Designing a nanobody against a Rhizobium CGNR zinc finger protein

A lone tyrosine stands among the mostly smaller side chains of a helical patch on the target, a CGNR zinc finger domain-containing protein from an unclassified Rhizobium. The binder is a nanobody. All structures and outcomes here are computed rather than measured, with each effect judged by comparing scores of predicted interfaces.

Target sequence: MAKSVEDMRLSGGHPALDFVNTVDSRRNRWGPDFLTDYVDLITFSRRVDLVSDAQAAGLTQMAKENPAAAATALEASVELRECLYRVFLNEDAGGKPKMDDIAYIGAVATSARGRQVFTQRSAAWTWAHEIETPADLVHVLSSSAAELLETRSERRPVKECKGDNCGWLFLDRSKGGRRIWCSEESCGVHSRVKKFRSS

Starting nanobody: QVQLVESGGGLVQPGGSLRLSCAASRSINPNIRAGWYRQAPGKERESVASHYGGRVTIYADSVKGRFTISRDNAKNTVYLQMNSLKPEDTAVYYCTTLDLGSLVRSWGQGTQVTVSS

A model of the two together, with the target as the first chain:
């Protein structure tokens, strides 16, 4: 099984859900948190294409130059991740999210929008994140999460994986909306070994 | 980093009122979220009220209509007005700020509020 952000499955269907899934299990406290230091956050963010290779290298250097800022950013990222977990878990349950979680996500994402610059990429103009401090990686993550929340009426629902030792969150893009595992190849196979096989 | 000092706690009868104050060591600008948390004995710290830049205020369901967060930027002070106090409001109340740019969070030392007959 995965031991790090480098090895973990990217089964969420969106970078913000993969971020929530940076723990071995949401149902079991025996598996590790995959975010053990700021470099893990950089590695994760690169894997999900939220930062470029050049940006990841720059963030690595910033963390070496200012370990306190990197540690603060890691703590903030974990707080954001847990807020997102509660909010999206409530989406699956049909419940109301805690307004403090929504307010935290929104406040960080609003700050993130204020740190974007309007720049030209090829023939198109776009908003790009300005990466100047270790905290800016958390701003990038919050912006990705806010996009997922903003598009709720147009996207598929977020669901909790029904695997016994999983509980990861994923977008159910299946045609019938009946997907119950974040990964057929892991959680689906494990559940069928415990129950009658389907043919 | 902002230093925060709470005051205004104390013993009050059920139905009474208190106003908590939180003095900040430097200016509280619009990019700083201010809030109040509380922790009762044996319980986890919980959010009570949050104030971002003067436009968004969030209250725990248990205090809505009874508590009001506000700020006085000229005095670098955040307030929590607590009315219709109940025994279940008994807790240590903490002022907190979050700088939304650096993501540095600051906490005060806390002030005790006891609601008892």
């Amino acid at each position: 099984m995965a031991k790090s952000v480098e090895d973990m499955r990217l089964s969420g269907g969106h970078p913000a859900l993969d971020f929530v899934n940076t723990v071995d299990s949401r149902r079991n406290r025996w598996g590790p948190d995959f975010l053990t230091d700021y470099v893990d956050l950089i590695t994760f963010s690169r894997r999900v294409d939220l930062v470029s290779d050049a940006q990841a290298a720059g963030l690595t250097q910033m963390a070496k130059e200012n370990p306190a800022a990197a540690a603060t950013a890691l703590e903030a990222s974990v707080e954001l991740r847990e807020c997102l977990y509660r909010v999206f878990l409530n989406e699956d349950a049909g419940g109301k999210p805690k307004m403090d979680d929504i307010a935290y996500i929104g406040a960080v994402a609003t700050s993130a929008r204020g740190r974007q610059v309007f720049t030209q990429r090829s023939a198109a103009w776009t908003w790009a994140h300005e990466i100047e401090t270790p905290a800016d990686l958390v701003h990038v993550l919050s912006s990705s999460a806010a996009e997922l929340l903003e598009t709720r009426s147009e996207r598929r629902p977020v669901k909790e994986c029904k695997g016994d030792n999983c509980g990861w969150l994923f977008l159910d893009r299946s045609k019938g909306g009946r997907r119950i595992w974040c990964s057929e190849e892991s959680c689906g196979v494990h559940s069928r070994v415990k129950k009658f096989r389907s043919s | 980093q902002v230093q925060l000092v709470e005051s205004g706690g104390g013993l009050v009868q059920p139905g009474g009122s208190l106003r908590l104050s939180c003095a900040a060591s430097r200016s509280i600008n619009p990019n700083i979220r201010a809030g109040w948390y509380r922790q009762a004995p044996g319980k986890e710290r919980e959010s009570v009220a949050s104030h971002y830049g003067g436009r968004v205020t969030i209250y725990a369901d248990s205090v809505k209509g009874r508590f009001t967060i506000s700020r006085d930027n000229a005095k670098n002070t955040v307030y929590l007005q607590m009315n219709s106090l109940k025994p279940e409001d008994t807790a240590v109340y903490y002022c907190t700020t979050l700088d939304l740019g650096s993501l540095v969070r600051s906490w005060g030392q806390g002030t005790q509020v006891t609601v008892s007959s």

Numbering runs sequentially along each chain rather than by an antibody scheme, and every change is in the binder.

What happens with R to N at position 33, L to I at 98, L to N at 100 and R to F at 105? The arginines, in CDR1 and CDR3, form salt bridges with target D100 and E79 respectively. In CDR3, L98 rests against target Y104, while L100 covers target A107 and hydrogen-bonds through its backbone to S111 and H139.

Prediction: The mutant is far inferior by the score and has no reliable placement. Losing salt bridges and nonpolar contact together may be responsible.

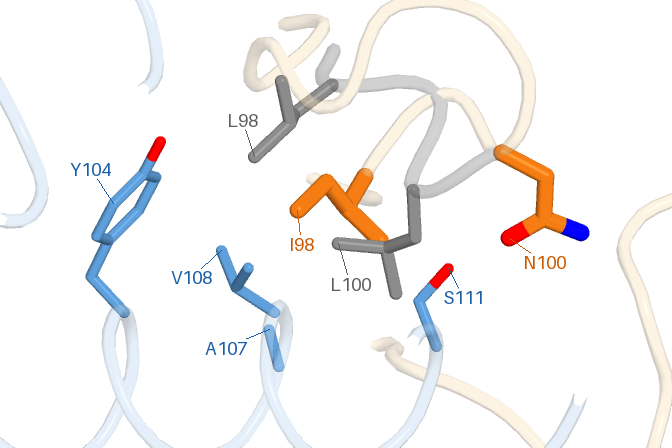
Binder L to N at 100 and L to I at 98, with old side chains gray, new ones orange, and target Y104, A107, V108 and S111 blue. In every panel, a dashed line is a polar contact in that particular model; the text goes by what most predictions agree on, which may be fewer bonds.

How about S to T at position 50, L to K at 98 and L to V at 100? S50 in CDR2 grazes target D100, and the leucines meet target Y104 and A107.

Prediction: Much weaker binding is expected, with no dependable pose. A charge beside the target's tyrosine could be one cause.

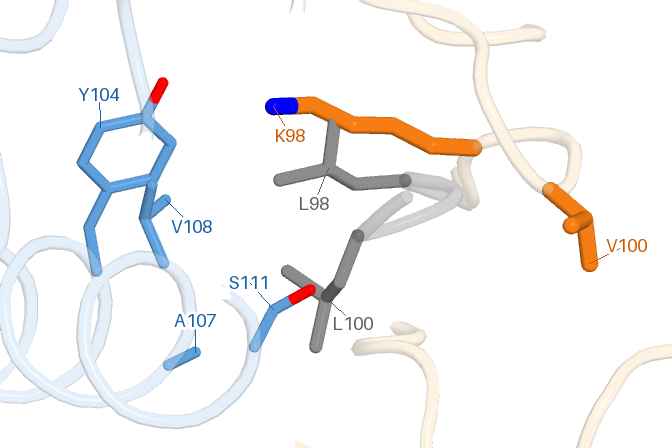
L to V at 100 and L to K at 98, overlaid on the earlier pose near target Y104 and A107.

What follows from S to W at position 50, L to E at 100 and G to D at 101? S50 lies near target D100, L100 covers A107, and G101 skims target S111, A135 and H139.

Prediction: This mutant is predicted to bind far more weakly, and its placement is uncertain. Glutamate probably suits the leucine's nonpolar surroundings poorly.

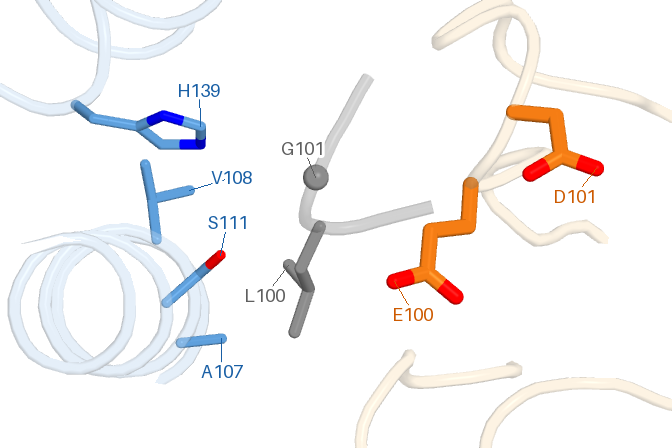
L to E at 100 and G to D at 101, overlaid on the earlier pose near target A107, S111 and H139.

And I to K at position 58, L to T at 100, G to H at 101 and S to V at 102? I58 in CDR2 leans on target M99 and A103. The CDR3 trio runs past target A107 and S111, with S102 brushing T72 and A135.

Prediction: By the score it is far inferior, and no clear pose emerges. Two hydrophobic contact residues turn polar, which may explain the loss.

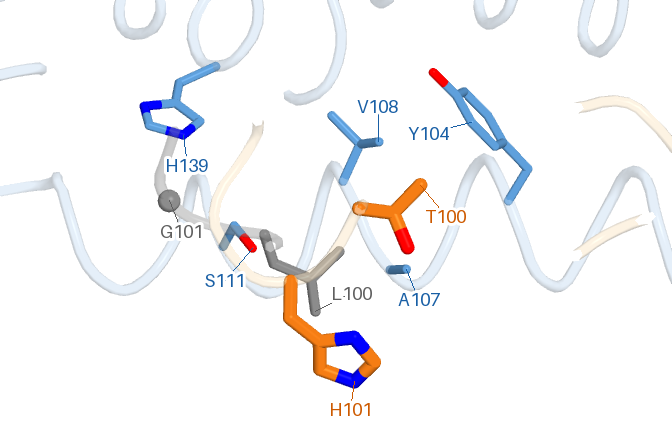
L to T at 100 and G to H at 101 beside target Y104, A107, S111 and H139.

What does G to D at position 101 do alone? The glycine has only glancing contact with target S111, A135 and H139.

Prediction: Modelled binding is about unchanged, so the change is not kept. The aspartate gains a salt bridge with target R115, perhaps offset by the cost of shedding water. It is unlikely to explain by itself the earlier loss that included it.

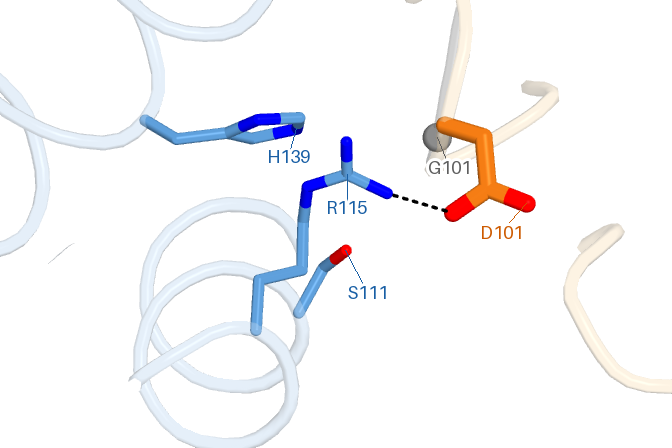
G to D at 101 with target S111, R115 and H139.

Does I to L at position 58 matter? The isoleucine sits against target M99 and A103.

Prediction: The mutant is predicted to bind much more weakly and cannot be placed reliably. The two side chains are isomers, so branching may matter here, though no contacts are available to confirm it.

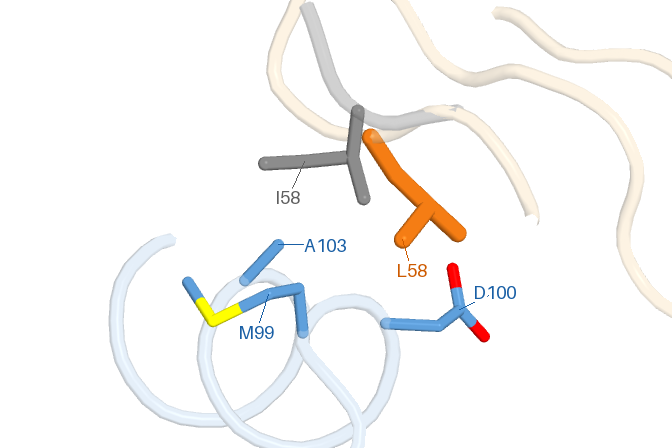
I to L at 58, overlaid on the earlier pose near target M99, D100 and A103.

What about L to I at position 98 alone? This leucine touches target Y104.

Prediction: It is far inferior by the score, with no trustworthy pose. Branching next to the backbone may disturb CDR3 or its fit against the ring.

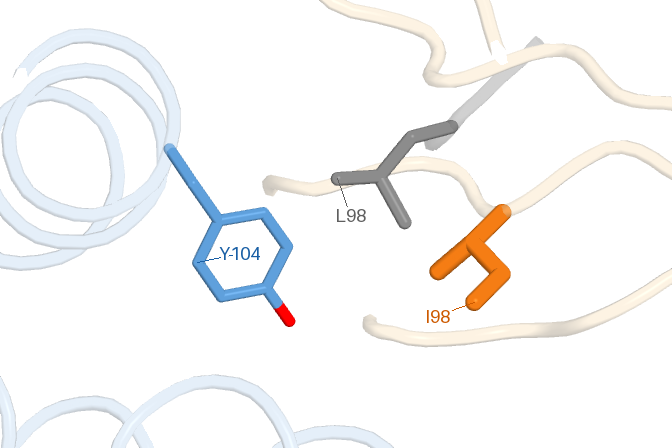
L to I at 98 beside target Y104.

How does S to R at position 102 fare? The serine only skirts target T72 and A135.

Prediction: Computed binding is far weaker, and the pose is unresolved. There may be too little room for a long, charged side chain.

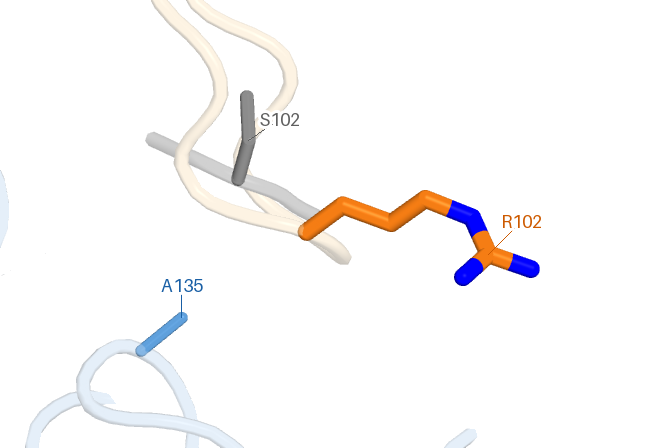
S to R at 102 near target A135.

What comes of G to H at position 101, L to Y at 103 and V to T at 104? L103 in CDR3 nestles among target A76, V108, A135 and V138. G101 lightly meets the target around S111, and V104 grazes T72.

Prediction: The mutant is far inferior by the score and lacks a credible pose. A hydroxyl in that nonpolar pocket could be costly, but its effect cannot be separated from the other changes.

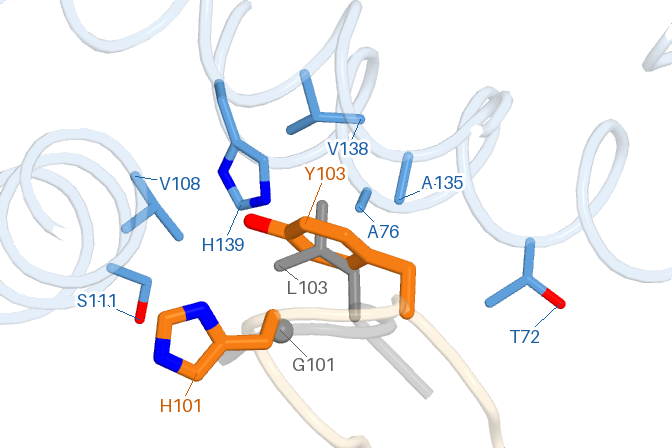
L to Y at 103 and G to H at 101 among target A76, V108, S111, A135 and V138.

What if the only change is L to F at position 103? The leucine occupies that same pocket of target alanines and valines.

Prediction: This mutant is predicted to bind more tightly and becomes the best design so far. F103 keeps the pocket contacts and adds target H139, suggesting that the ring fills the space better. Elsewhere, binder N31 gains a hydrogen bond to target S111, binder Y52 meets Y104, and I58 reaches D100. Binder S47 loses its hydrogen bond to target D100, and L98 loosens from Y104.

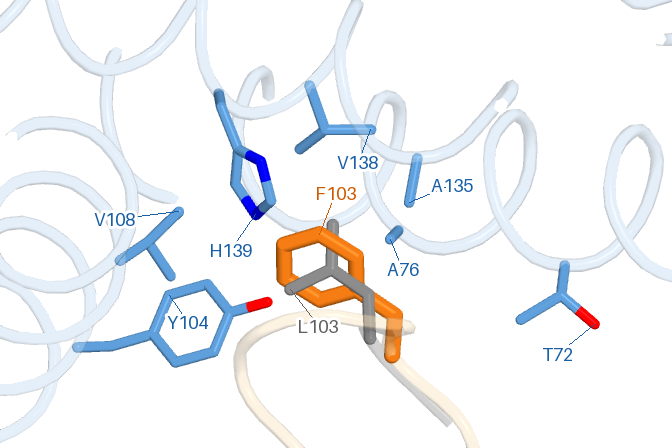
L to F at 103 among target A76, V108, A135, V138 and H139.

With F103 in place, what follows from V to I at position 56, L to Y at 98, L to F at 100 and S to T at 102? V56 in CDR2 grazes target A103, L98 now only brushes Y104, and S102 skims T72 and A135. L100 still covers target A107.

Prediction: The mutant is superior by the score, and all four changes carry forward. Y98 lies against target Y104 and hydrogen-bonds to it. F100 spans target Y104, A107 and V108 while keeping the backbone bonds. I56 contacts target M99 and A103, and T102 stays peripheral. Binder N31 adds contact with target T110 and a hydrogen bond to the A107 backbone, and Y52 bonds to target D100, although I58 leaves A103. Broader aromatic coverage of the helix plausibly helps, but no change is isolated.

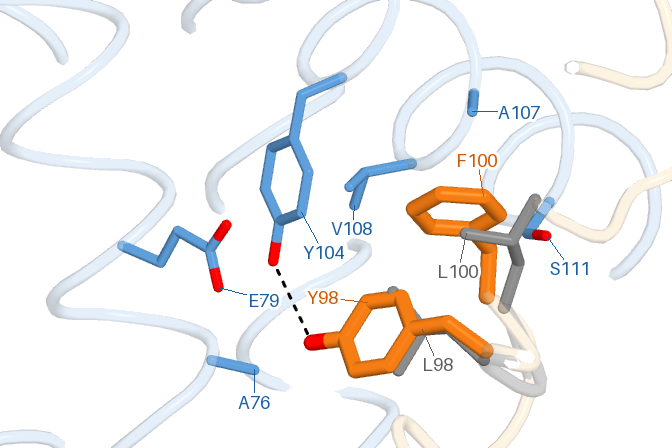
L to F at 100 and L to Y at 98 with target Y104, A107, V108 and S111.

Does I to V at position 32 make a difference? This CDR1 residue has no lasting contact with the target.

Prediction: By the score it is level with the best design so far, which keeps I32. Valine makes no stable contact either, the likely reason.

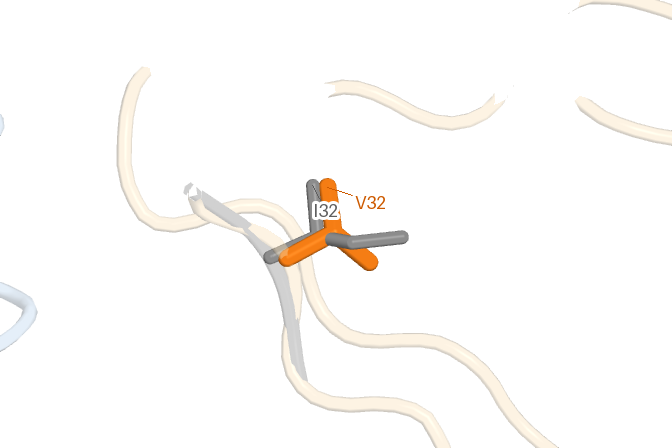
I to V at 32, with no target residue near enough to draw.

What about Y to A at position 52, Y to S at 98, F to A at 100 and G to Q at 101? Y52 in CDR2 bonds to target D100 and lies over A103, Y104 and A107. Y98 and F100 also meet target Y104, and G101 sits near S111.

Prediction: Far weaker binding is predicted, without a reliable pose. Removing three rings probably strips away much of the contact surface.

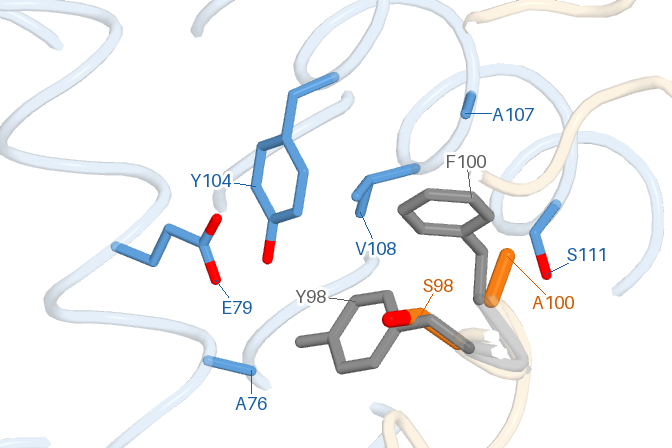
F to A at 100 and Y to S at 98 facing target Y104, A107 and V108.

How do G to Q at position 53, G to D at 101 and R to S at 105 fare together? G53 in CDR2 has no persistent target contact, nor by now does R105, while G101 skims target S111, A135 and H139.

Prediction: Tighter binding is expected, making this the best design so far. D101 hydrogen-bonds to target S111, Q53 grazes T110, and S105 has no regular partner. The new bond may contribute, but the same aspartate is neutral in the starting design, so the gain could depend on its new surroundings or on the other changes.

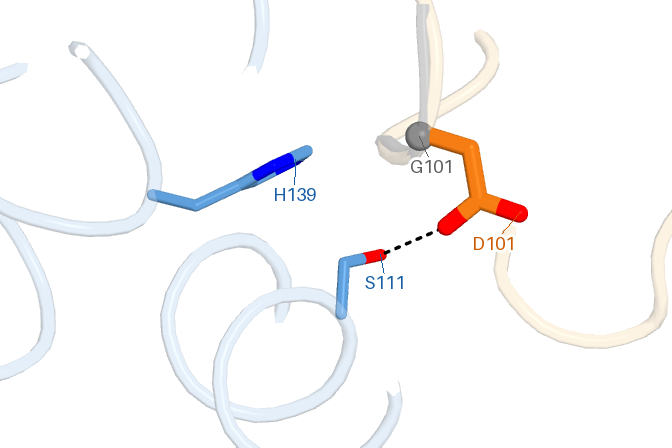
G to D at 101 beside target S111 and H139.

What results from I to D at position 56, D to K at 101 and F to H at 103? I56 now only brushes target A103, D101 bonds to S111, and F103 fills the nonpolar pocket.

Prediction: The mutant is far inferior by the score, with no settled placement. A polar ring in the pocket and a positive charge near target R115 are both plausible causes.

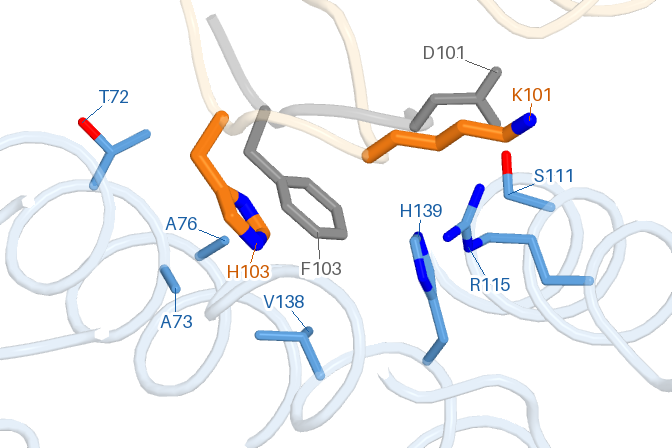
F to H at 103 and D to K at 101, overlaid on the earlier pose near target A76, S111, R115 and V138.

What does I to Q at position 58 do? The isoleucine now lies against target M99 and D100.

Prediction: The mutant is predicted to bind more weakly. Q58 keeps target D100 but loses M99, while binder Y52 regains contact with Y104. A polar amide is probably a poorer partner for methionine.

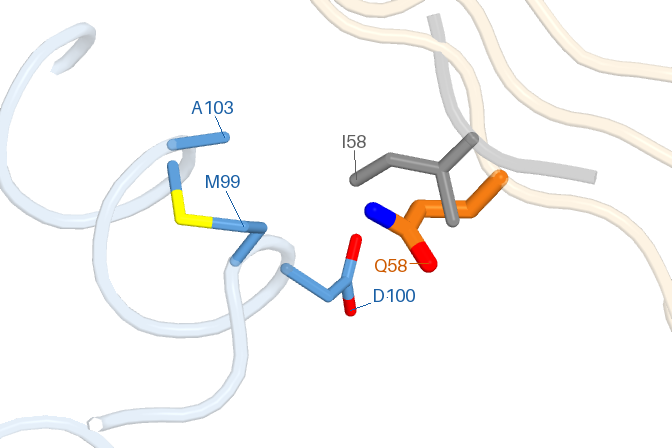
I to Q at 58 with target M99, D100 and A103.

And Y to R at position 52? The tyrosine hydrogen-bonds to target D100 and covers A103 and A107.

Prediction: Modelled binding is much weaker, and no dependable pose appears. Arginine could in principle pair with the aspartate, but it likely cannot replace a ring lying over two alanines.

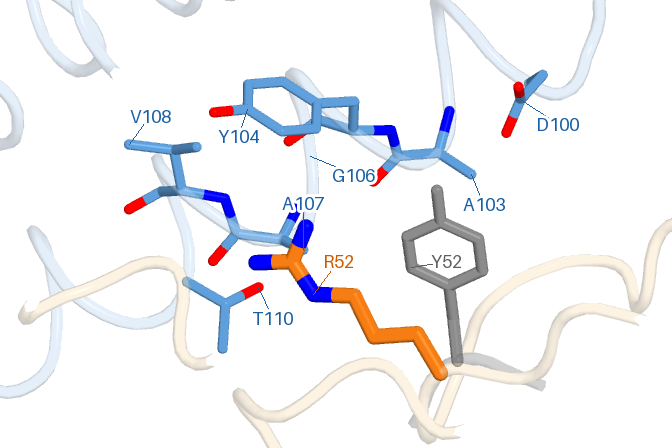
Y to R at 52, overlaid on the earlier pose near target D100, A103, Y104 and A107.

What happens with I to A at position 58, Y to G at 98 and V to I at 104? I58 contacts target M99 and D100, Y98 engages Y104, and V104 grazes T72.

Prediction: This mutant is far inferior by the score. A58 retains only target D100, G98 loses hold of Y104, and I104 still just grazes T72. Binder N31 also loses its bond to target S111, and Y52 leaves A107. Shrinking two contact residues seems to loosen the wider interface.

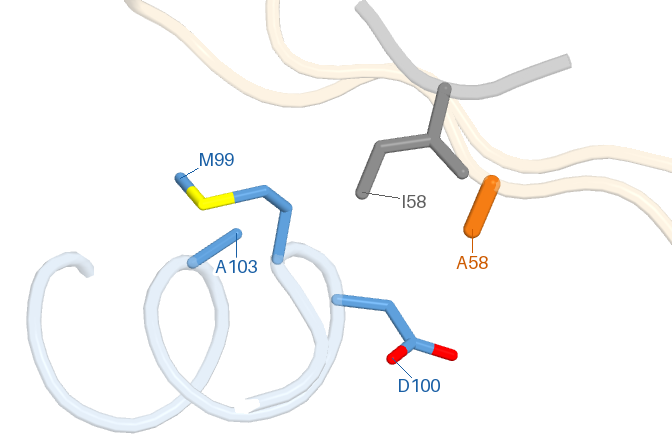
I to A at 58 near target M99, D100 and A103.

The best design overall carries Q53, I56, Y98, F100, D101, T102, F103 and S105. It is predicted to bind far more tightly than the start, and its interface is modelled with confidence.

Final nanobody: QVQLVESGGGLVQPGGSLRLSCAASRSINPNIRAGWYRQAPGKERESVASHYQGRITIYADSVKGRFTISRDNAKNTVYLQMNSLKPEDTAVYYCTTYDFDTFVSSWGQGTQVTVSS

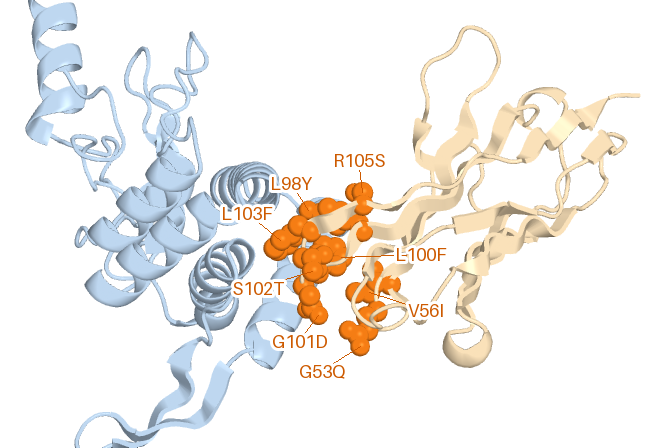
The final complex, with the target pale blue, the binder pale orange and side chains that differ from the start as orange spheres.

The predictions favor a binder that lays aromatic rings over this target's helices. Phenylalanine at binder position 103 fills the pocket of target A76, V108, A135, V138 and H139, and is the one gain traced to a single change. Binder Y98 and F100, which arrive together with other changes, flank target Y104, while the backbone at 100 bonds to S111 and H139. In CDR2, the predictions favor tyrosine at 52, covering target A103 and A107 and bonding to D100, and isoleucine at 58 against target M99. Small polar residues, binder N31 and D101, supply hydrogen bonds to target S111.

The predictions disfavor mutants that shrink the main contact residues or put charged or more polar groups in their place, though much of that evidence comes from combined changes. They also argue against arginine at binder position 102, and against assuming that leucine and isoleucine are interchangeable at 58 or 98.